# A minibinder for dTDP-4-dehydrorhamnose 3,5-epimerase

The target is dTDP-4-dehydrorhamnose 3,5-epimerase from a Planctomycetota bacterium.

Target sequence: MRFVGTGLQGAWIIETESHEDTRGSFARTFCAREFRERRLESRMVQSSISRNQLRHTLRGLHWQAGAAGEAKLIHCVRGEILDVLVDLRRGSPTFGRHEKVVLSEDNQRMVYVPRGFAHGFLTLRDDTWVSYQMTNHYAPQSARGLKWNDPHLIIAWPVDQPRVSDQDANWPDFEPAAITAEMP

Starting binder: MAKKSMKEVYDEVLDAIEEAEEKGEDLEKVLEKLKKKNPAQEVLIEFTFNNLLFQPEAREKYKKRR

Structure prediction before any mutation:
């Protein structure tokens, strides 16, 4: 796999390398050895899929606090998403920055999201499927979030009225001191 | 000491960044001065400074709302 740095320290775009023959193609989407060589978390303990019927469906922004903190590998296996990462690690050289990355079934891209990031996405196509691999178990008591449209994050989403859950629309107002104190 | 609102912090940080860019001042020193003036809100000041300095789209959207 090819590892491409993002503008956020420790977050990576990961490009698959296709091997083609007359039947189609084969590409590795995870390798624990390649992750360890890069000092990335490689112990994937839970995997999930979200299926999103409609474009402009927004999920996030999410993380797990404290000891339940997790890294994630995000793969758009069908359709297309705008993936968003926010560096909330105080002391990081990229603290307070966010980045948007297009992931699609067509562009051979995945994203590695380190611990201490808020993460979410907006679907850009109908029938979009997103695969997640996580380095920790879901811990509902440690689940946290930020509003996608928080006026102090100032993320430029390409739509004004995405389809968003009640929970994701109603996270507490942004408070960086409280958030960073709780980061893994 | 009374906490400033998020808006007050954003406005002060943006003004400091723009003044420093106009005058060619050292941006690291500007950040340290802002934190020294308001140590109770230093994490908010750090976040705000980095967001507005390194996110040109965010800076422009904030300026339009101001």
């Amino acid at each position: 796999m090819r590892f491409v740095g993002t503008g956020l320290q420790g977050a990576w775009i990961i490009e698959t390398e296709s091997h083609e023959d007359t039947r189609g193609s084969f590409a590795r989407t995870f390798c624990a050895r390649e992750f360890r060589e890069r000092r990335l978390e490689s112990r994937m303990v839970q995997s999930s899929i979200s299926r999103n019927q409609l474009r402009h469906t927004l999920r996030g922004l999410h993380w797990q606090a404290g000891a339940a903190g997790e890294a994630k590998l995000i793969h758009c296996v069908r359709g297309e998403i705008l993936d968003v990462l926010v560096d909330l690690r105080r002391g990081s050289p990229t603290f307070g920055r966010h980045e948007k990355v297009v992931l699609s079934e067509d562009n051979q891209r995945m994203v590695y999201v380190p611990r201490g990031f808020a993460h979410g996405f907006l679907t850009l196509r109908d029938d979009t499927w997103v695969s997640y691999q996580m380095t920790n178990h879901y811990a509902p008591q440690s689940a946290r979030g930020l509003k996608w449209n928080d006026p102090h994050l100032i993320i430029a989403w390409p739509v004004d009225q995405p389809r968003v859950s009640d929970q994701d629309a109603n996270w507490p107002d942004f408070e960086p001191a409280a958030i960073t104190a709780e980061m893994p | 000491m009374a906490k400033k609102s998020m808006k007050e912090v954003y406005d002060e940080v943006l003004d400091a960044i723009e003044e420093a860019e106009e005058k060619g001042e050292d941006l690291e020193k500007v950040l340290e001065k802002l934190k020294k003036k308001n140590p109770a809100q230093e994490v908010l000041i750090e976040f705000t400074f980095n967001n507005l300095l390194f996110q040109p789209e965010a800076r422009e959207k904030y300026k339009k709302r101001r």

All structures and outcomes here are computed predictions, not laboratory measurements.

## 1. E42D

In the binder's third helix, Glu42 lies against the target's Arg90 and forms a salt bridge with it. What does the shorter acid in E42D do?

The modelled interaction holds steady, so the starting design remains the running best. Asp42 keeps the salt bridge, suggesting that charge matters more than length.

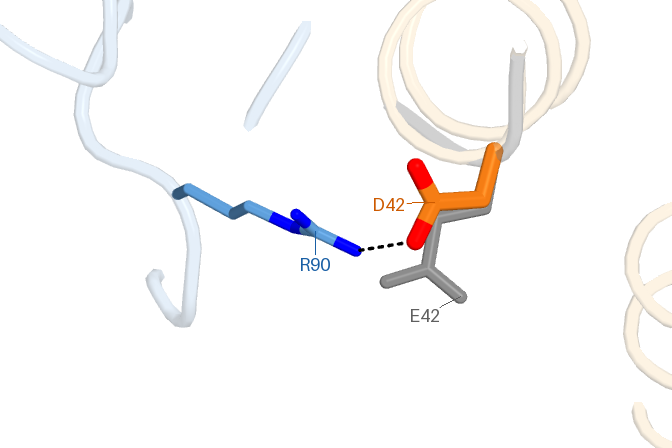
E42D beside the target's Arg90, with the old side chain gray, the new one orange and the target blue. Dashes in these pictures mark polar contacts in a single prediction; some don't hold up in repeat predictions, and the text doesn't count them.

## 2. F54Y

The binder's Phe54, at the end of that helix, rests against the target's Arg97. How does adding a hydroxyl through F54Y fare?

The calculation shows no real preference, and Phe54 stays. Tyr54 also rests against Arg97, so either ring seems to serve.

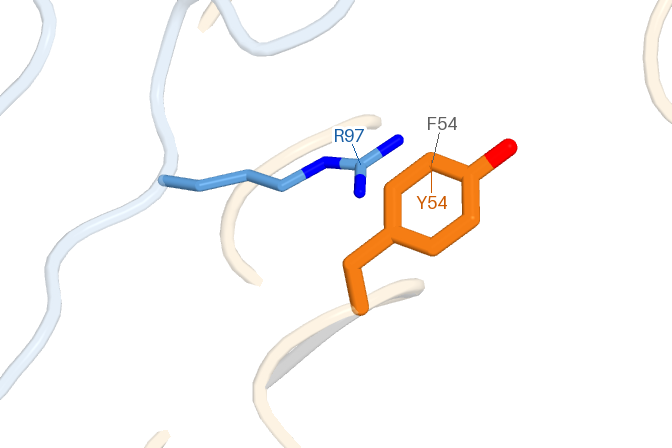
F54Y with the target's Arg97.

## 3. N51D

Asn51, in the binder's third helix, hydrogen-bonds to the backbone of the target's His152 and Leu153. What follows from N51D?

The modelled interaction gets much weaker, and the replacement is dropped. Asp51 loses those bonds and only grazes its surroundings. Unlike asparagine, charged aspartate cannot donate hydrogen bonds to backbone carbonyls, which probably explains the loss.

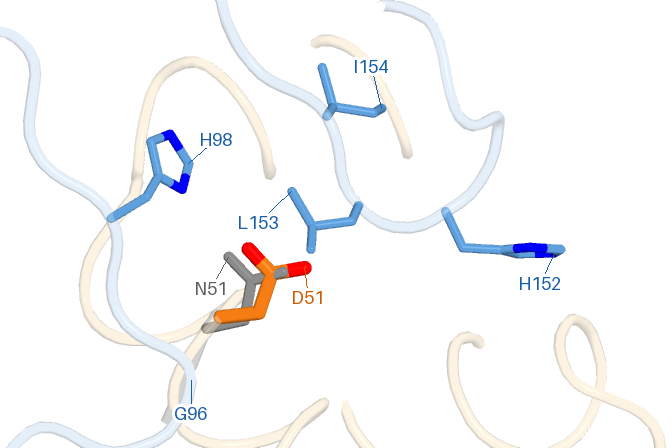
N51D among the target's Gly96, His98, His152, Leu153 and Ile154.

## 4. E57R

Glu57, in the binder's fourth helix, makes a salt bridge with the target's Lys100 and touches Ala156. What happens when E57R reverses the charge?

This mutant is disfavored by the calculation and set aside. Arg57 finds no lasting contact, plausibly because Lys100 repels it.

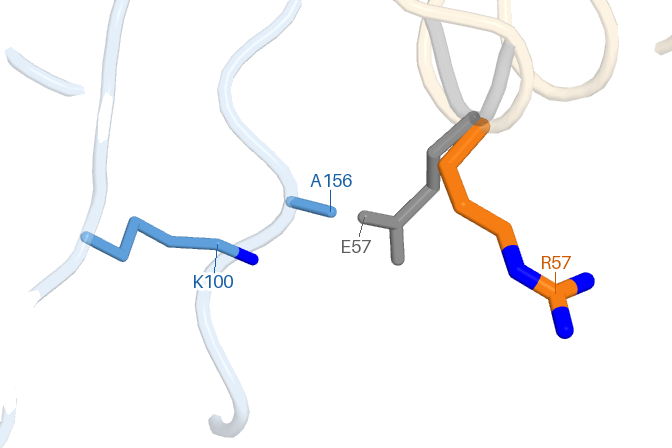
E57R with the target's Lys100 and Ala156.

## 5. Y10I

From the binder's first helix, Tyr10 meets the target's His152 and Ile154 and hydrogen-bonds to the His152 backbone. How does Y10I compare?

The modelled interaction gets weaker, so Tyr10 stays. Ile10 touches only His152, while the binder's Lys61 loses contact with Ile154 and its Arg65 loses a hydrogen bond to Pro151. Tyrosine's reach and hydroxyl may help seat this whole region.

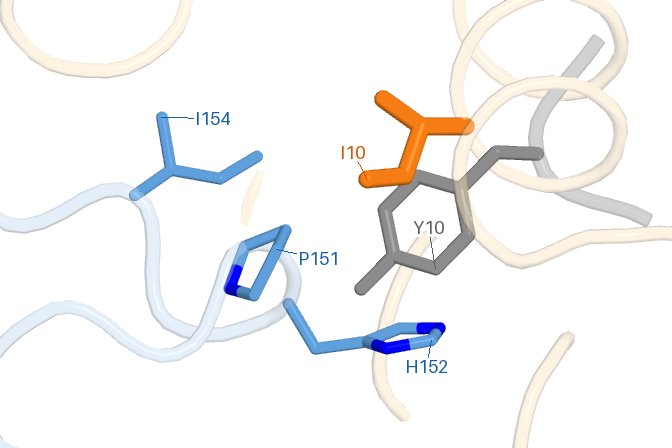
Y10I with the target's Pro151, His152 and Ile154.

## 6. F54E

The ring of the binder's Phe54 lies against the target's positively charged Arg97. What if F54E offers an acid instead?

The calculation disfavors the mutant, and it is discarded. Glu54 does touch Arg97 and form a salt bridge, but that is apparently worth less than a flat ring against the arginine.

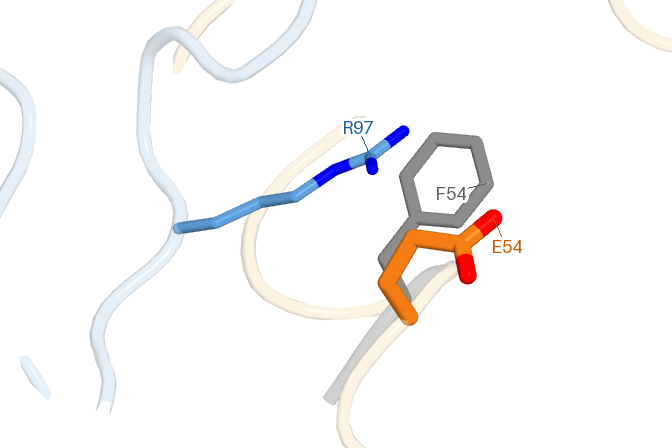
F54E with the target's Arg97.

## 7. E42A

The binder's Glu42 pairs with the target's Arg90. What comes of trimming it with E42A?

The modelled interaction weakens, and Glu42 is retained. Ala42 has no stable partner, and the binder's Glu46 also loses its salt bridge to Arg90. Since aspartate is tolerated, an acid at position 42 probably helps hold the arginine in place.

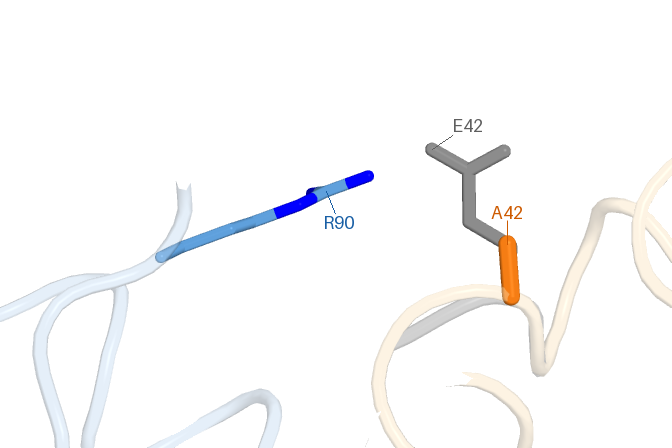
E42A with the target's Arg90.

## 8. E46Q

Glu46, a helical turn further along the binder, forms a salt bridge with the target's Arg90 and contacts Phe95. What does neutralizing it with E46Q do?

The prediction is essentially unchanged, as is the running best. Gln46 gives up the bridge but still meets Phe95. This charge looks dispensable while the binder's Glu42 pairs with Arg90.

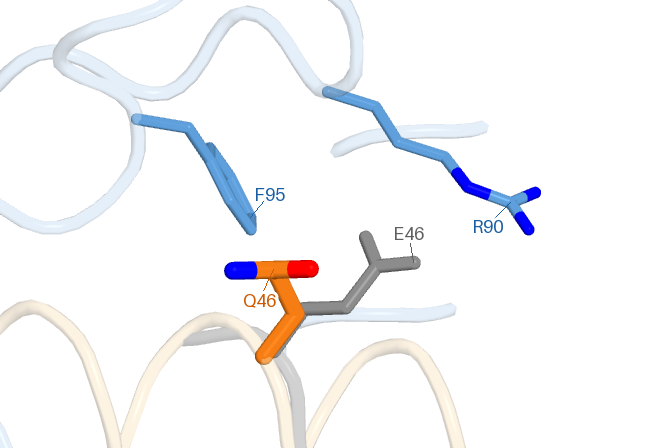
E46Q with the target's Arg90 and Phe95.

## 9. L44I

Leu44, in the binder's third helix, sits against the target's Pro176. How does its isomer fare in L44I?

The calculation rates the two about equally, and Leu44 stays. Ile44 keeps the Pro176 contact, so the branching pattern seems unimportant.

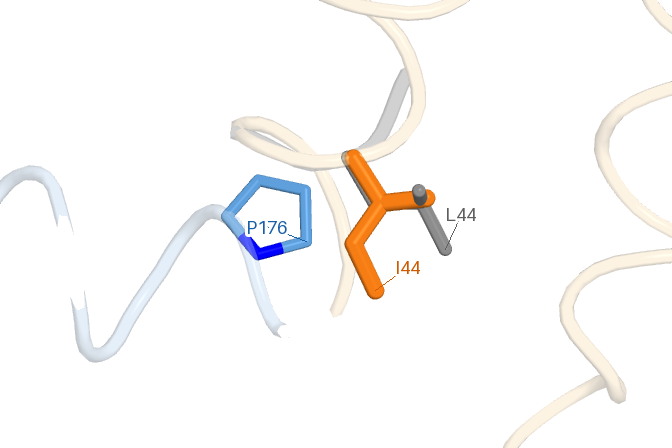
L44I with the target's Pro176.

## 10. F54T

The binder's Phe54 presents a broad face to the target's Arg97. What is the effect of the small, polar side chain in F54T?

This mutant is strongly disfavored by the calculation and is not kept. Thr54 still touches Arg97, so the contacts alone do not explain the drop. With tyrosine tolerated and glutamate disfavored, an aromatic surface is probably what counts, and threonine also suits helices poorly.

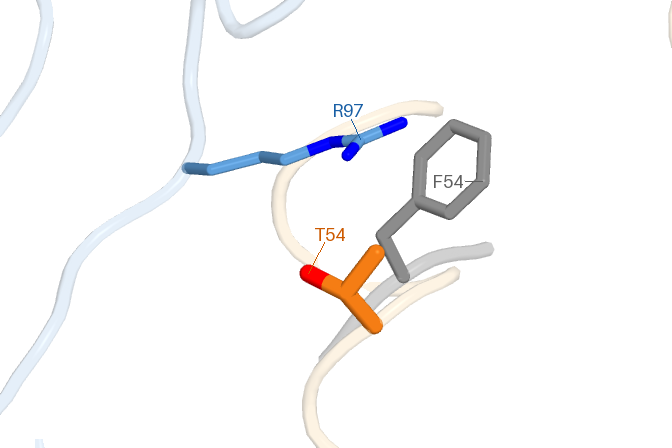
F54T with the target's Arg97.

## 11. V43W

Val43, in the binder's third helix, nestles among the target's Arg90, Pro176 and Ala177. What does the larger side chain of V43W bring?

The modelled interaction becomes far weaker, so Val43 stays. Trp43 touches Arg90 and Phe95 but leaves Pro176 and Ala177, and the binder's Glu42 and Glu46 lose their salt bridges to Arg90. The ring is probably too bulky for this space.

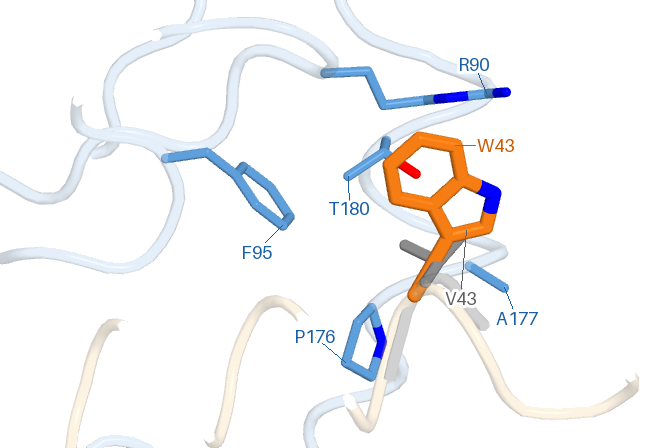
V43W among the target's Arg90, Phe95, Pro176, Ala177 and Thr180.

## 12. L44Y

The binder's Leu44 makes a nonpolar contact with the target's Pro176. How does an aromatic replacement, L44Y, perform?

The mutant is disfavored by the calculation and left behind. Tyr44 keeps Pro176 and adds a hydrogen bond to the target's Glu175, so its contacts do not account for the result. It may fit less comfortably than leucine or isoleucine.

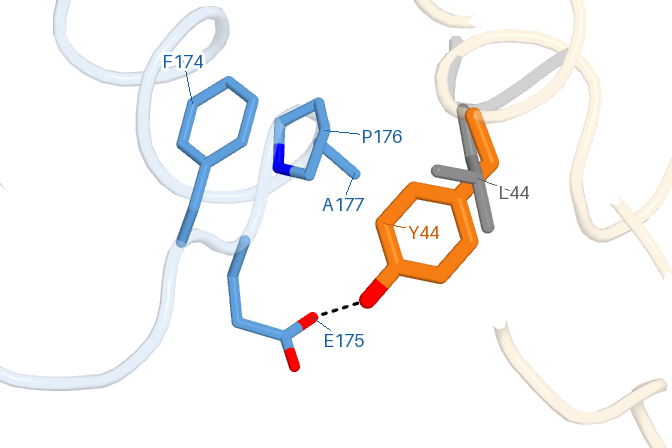
L44Y with the target's Phe174, Glu175, Pro176 and Ala177.

## 13. E46P

From mid-helix, the binder's Glu46 reaches the target's Arg90 and Phe95. Where does E46P lead?

It leads to a weaker modelled interaction, and Glu46 remains. Pro46 loses the salt bridge and only brushes Phe95. Because glutamine loses the bridge harmlessly, the likelier causes are the reduced Phe95 contact and proline's disruption of the helix.

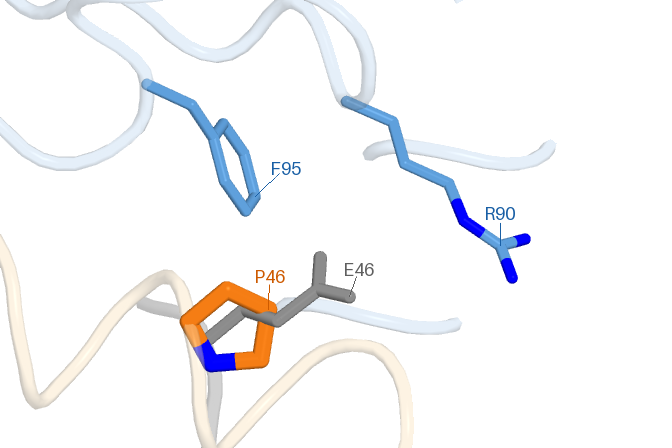
E46P with the target's Arg90 and Phe95.

## 14. M6K

Met6, in the binder's first helix, leans on the target's His152. What changes when M6K introduces a positive charge?

The modelled interaction gets stronger, and this mutant becomes the running best. Lys6 keeps His152 while adding a hydrogen bond to the target's Phe174 backbone and a salt bridge with Glu175. Its long chain probably stands in for methionine while its amine reaches new partners. The binder's Gln55 also gains contacts, though these appear in mutants that bring no improvement too.

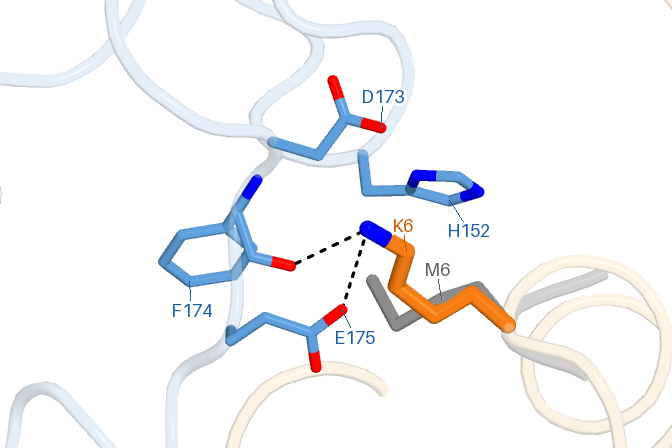
M6K with the target's His152, Asp173, Phe174 and Glu175.

## 15. L44A

In the running best, which now carries Lys6, Leu44 still meets the target's Pro176. What does shortening it with L44A do?

The calculation disfavors this replacement, so it is dropped. Ala44 scarcely reaches Pro176. Taken with the isoleucine and tyrosine mutants, this points to a preference for a medium-sized aliphatic side chain.

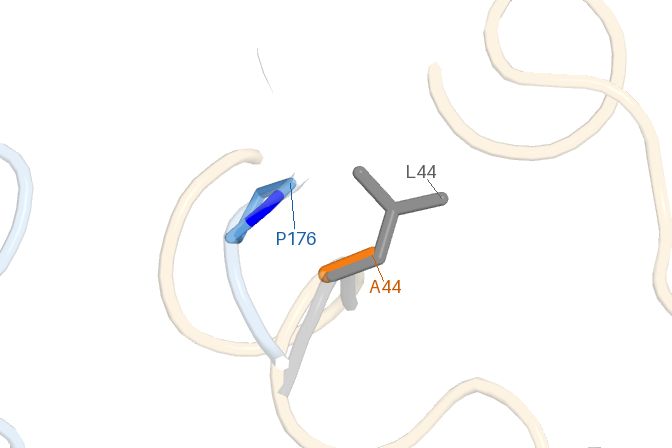
L44A with the target's Pro176.

## 16. Q55N

Gln55, in the loop after the binder's third helix, touches the target's Arg97 and His98 and hydrogen-bonds to the backbone and side chain of His98. How does the shorter amide of Q55N compare?

It is favored by the calculation and joins Lys6 in the running best. Asn55 preserves those contacts and adds a hydrogen bond to the target's Gly96 backbone. The binder's Asn50 now touches Gly96, although Asn51 loses its bond to His152. The shorter side chain probably fits the edge of this target strand more closely.

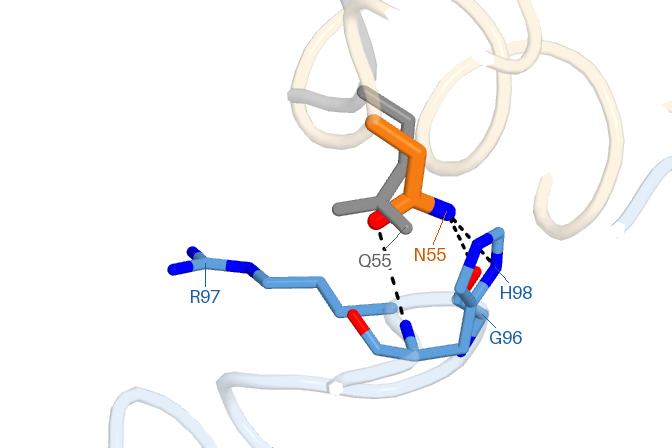
Q55N with the target's Gly96, Arg97 and His98.

## 17. R65D

Near the binder's C-terminus, Arg65 contacts the target's Pro151 and hydrogen-bonds to its backbone. What results from R65D?

The modelled interaction stays about level, and the running best keeps Arg65. Asp65 makes no persistent contact, and the binder's Lys61 loses a hydrogen bond to the target's Ile155 backbone. These peripheral contacts seem to contribute little.

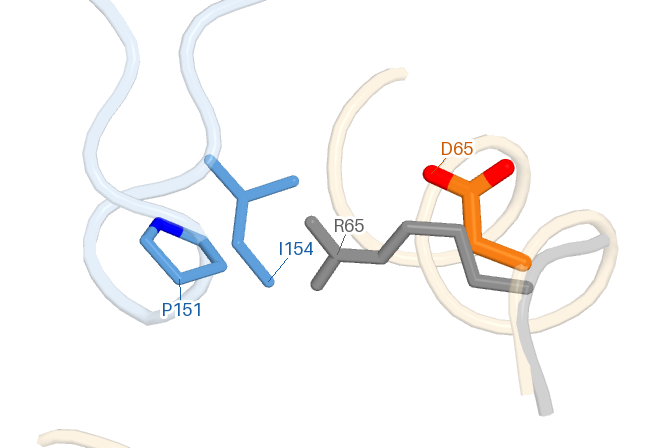
R65D with the target's Pro151 and Ile154.

## The resulting design

The best design overall carries M6K+Q55N. The calculation favors it strongly over the start and predicts its interface with confidence.

Final binder: MAKKSKKEVYDEVLDAIEEAEEKGEDLEKVLEKLKKKNPAQEVLIEFTFNNLLFNPEAREKYKKRR

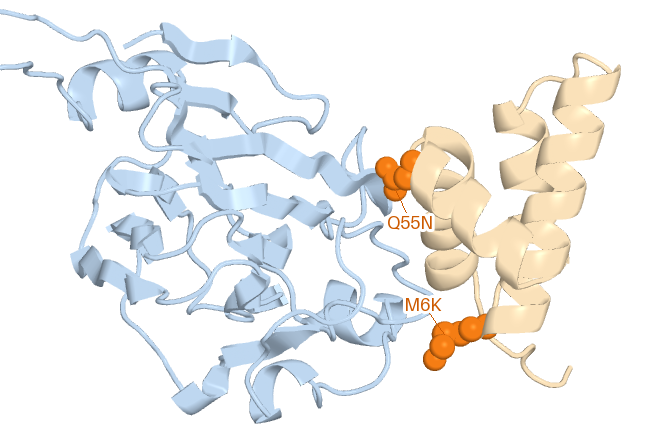
The whole final complex, with the target pale blue, the binder pale orange and the side chains that differ from the start as orange spheres.

## What this target wants

The predictions favor binder side chains that hydrogen-bond to the target's backbone: Asn51 at Leu153, Asn55 at Gly96 and His98, Tyr10 at His152, and Lys6 at Phe174. They also favor opposite charges, with Lys6 facing the target's Glu175, Glu57 facing Lys100, and either acid at position 42 facing Arg90.

For packing, they favor an aromatic ring at binder position 54 against Arg97, a compact Val43, and leucine or isoleucine at 44 against Pro176. The binder's Phe47 sits centrally, near the target's Phe95 and Phe174, but is untested. The charges at binder positions 46 and 65 appear optional.

The predictions most strongly disfavor aspartate at binder position 51, threonine at 54 and tryptophan at 43. They also argue against isoleucine at 10, alanine at 42, alanine or tyrosine at 44, proline at 46, glutamate at 54 and arginine at 57. As Glu54 and Tyr44 show, a new salt bridge or hydrogen bond does not by itself ensure a stronger modelled interaction.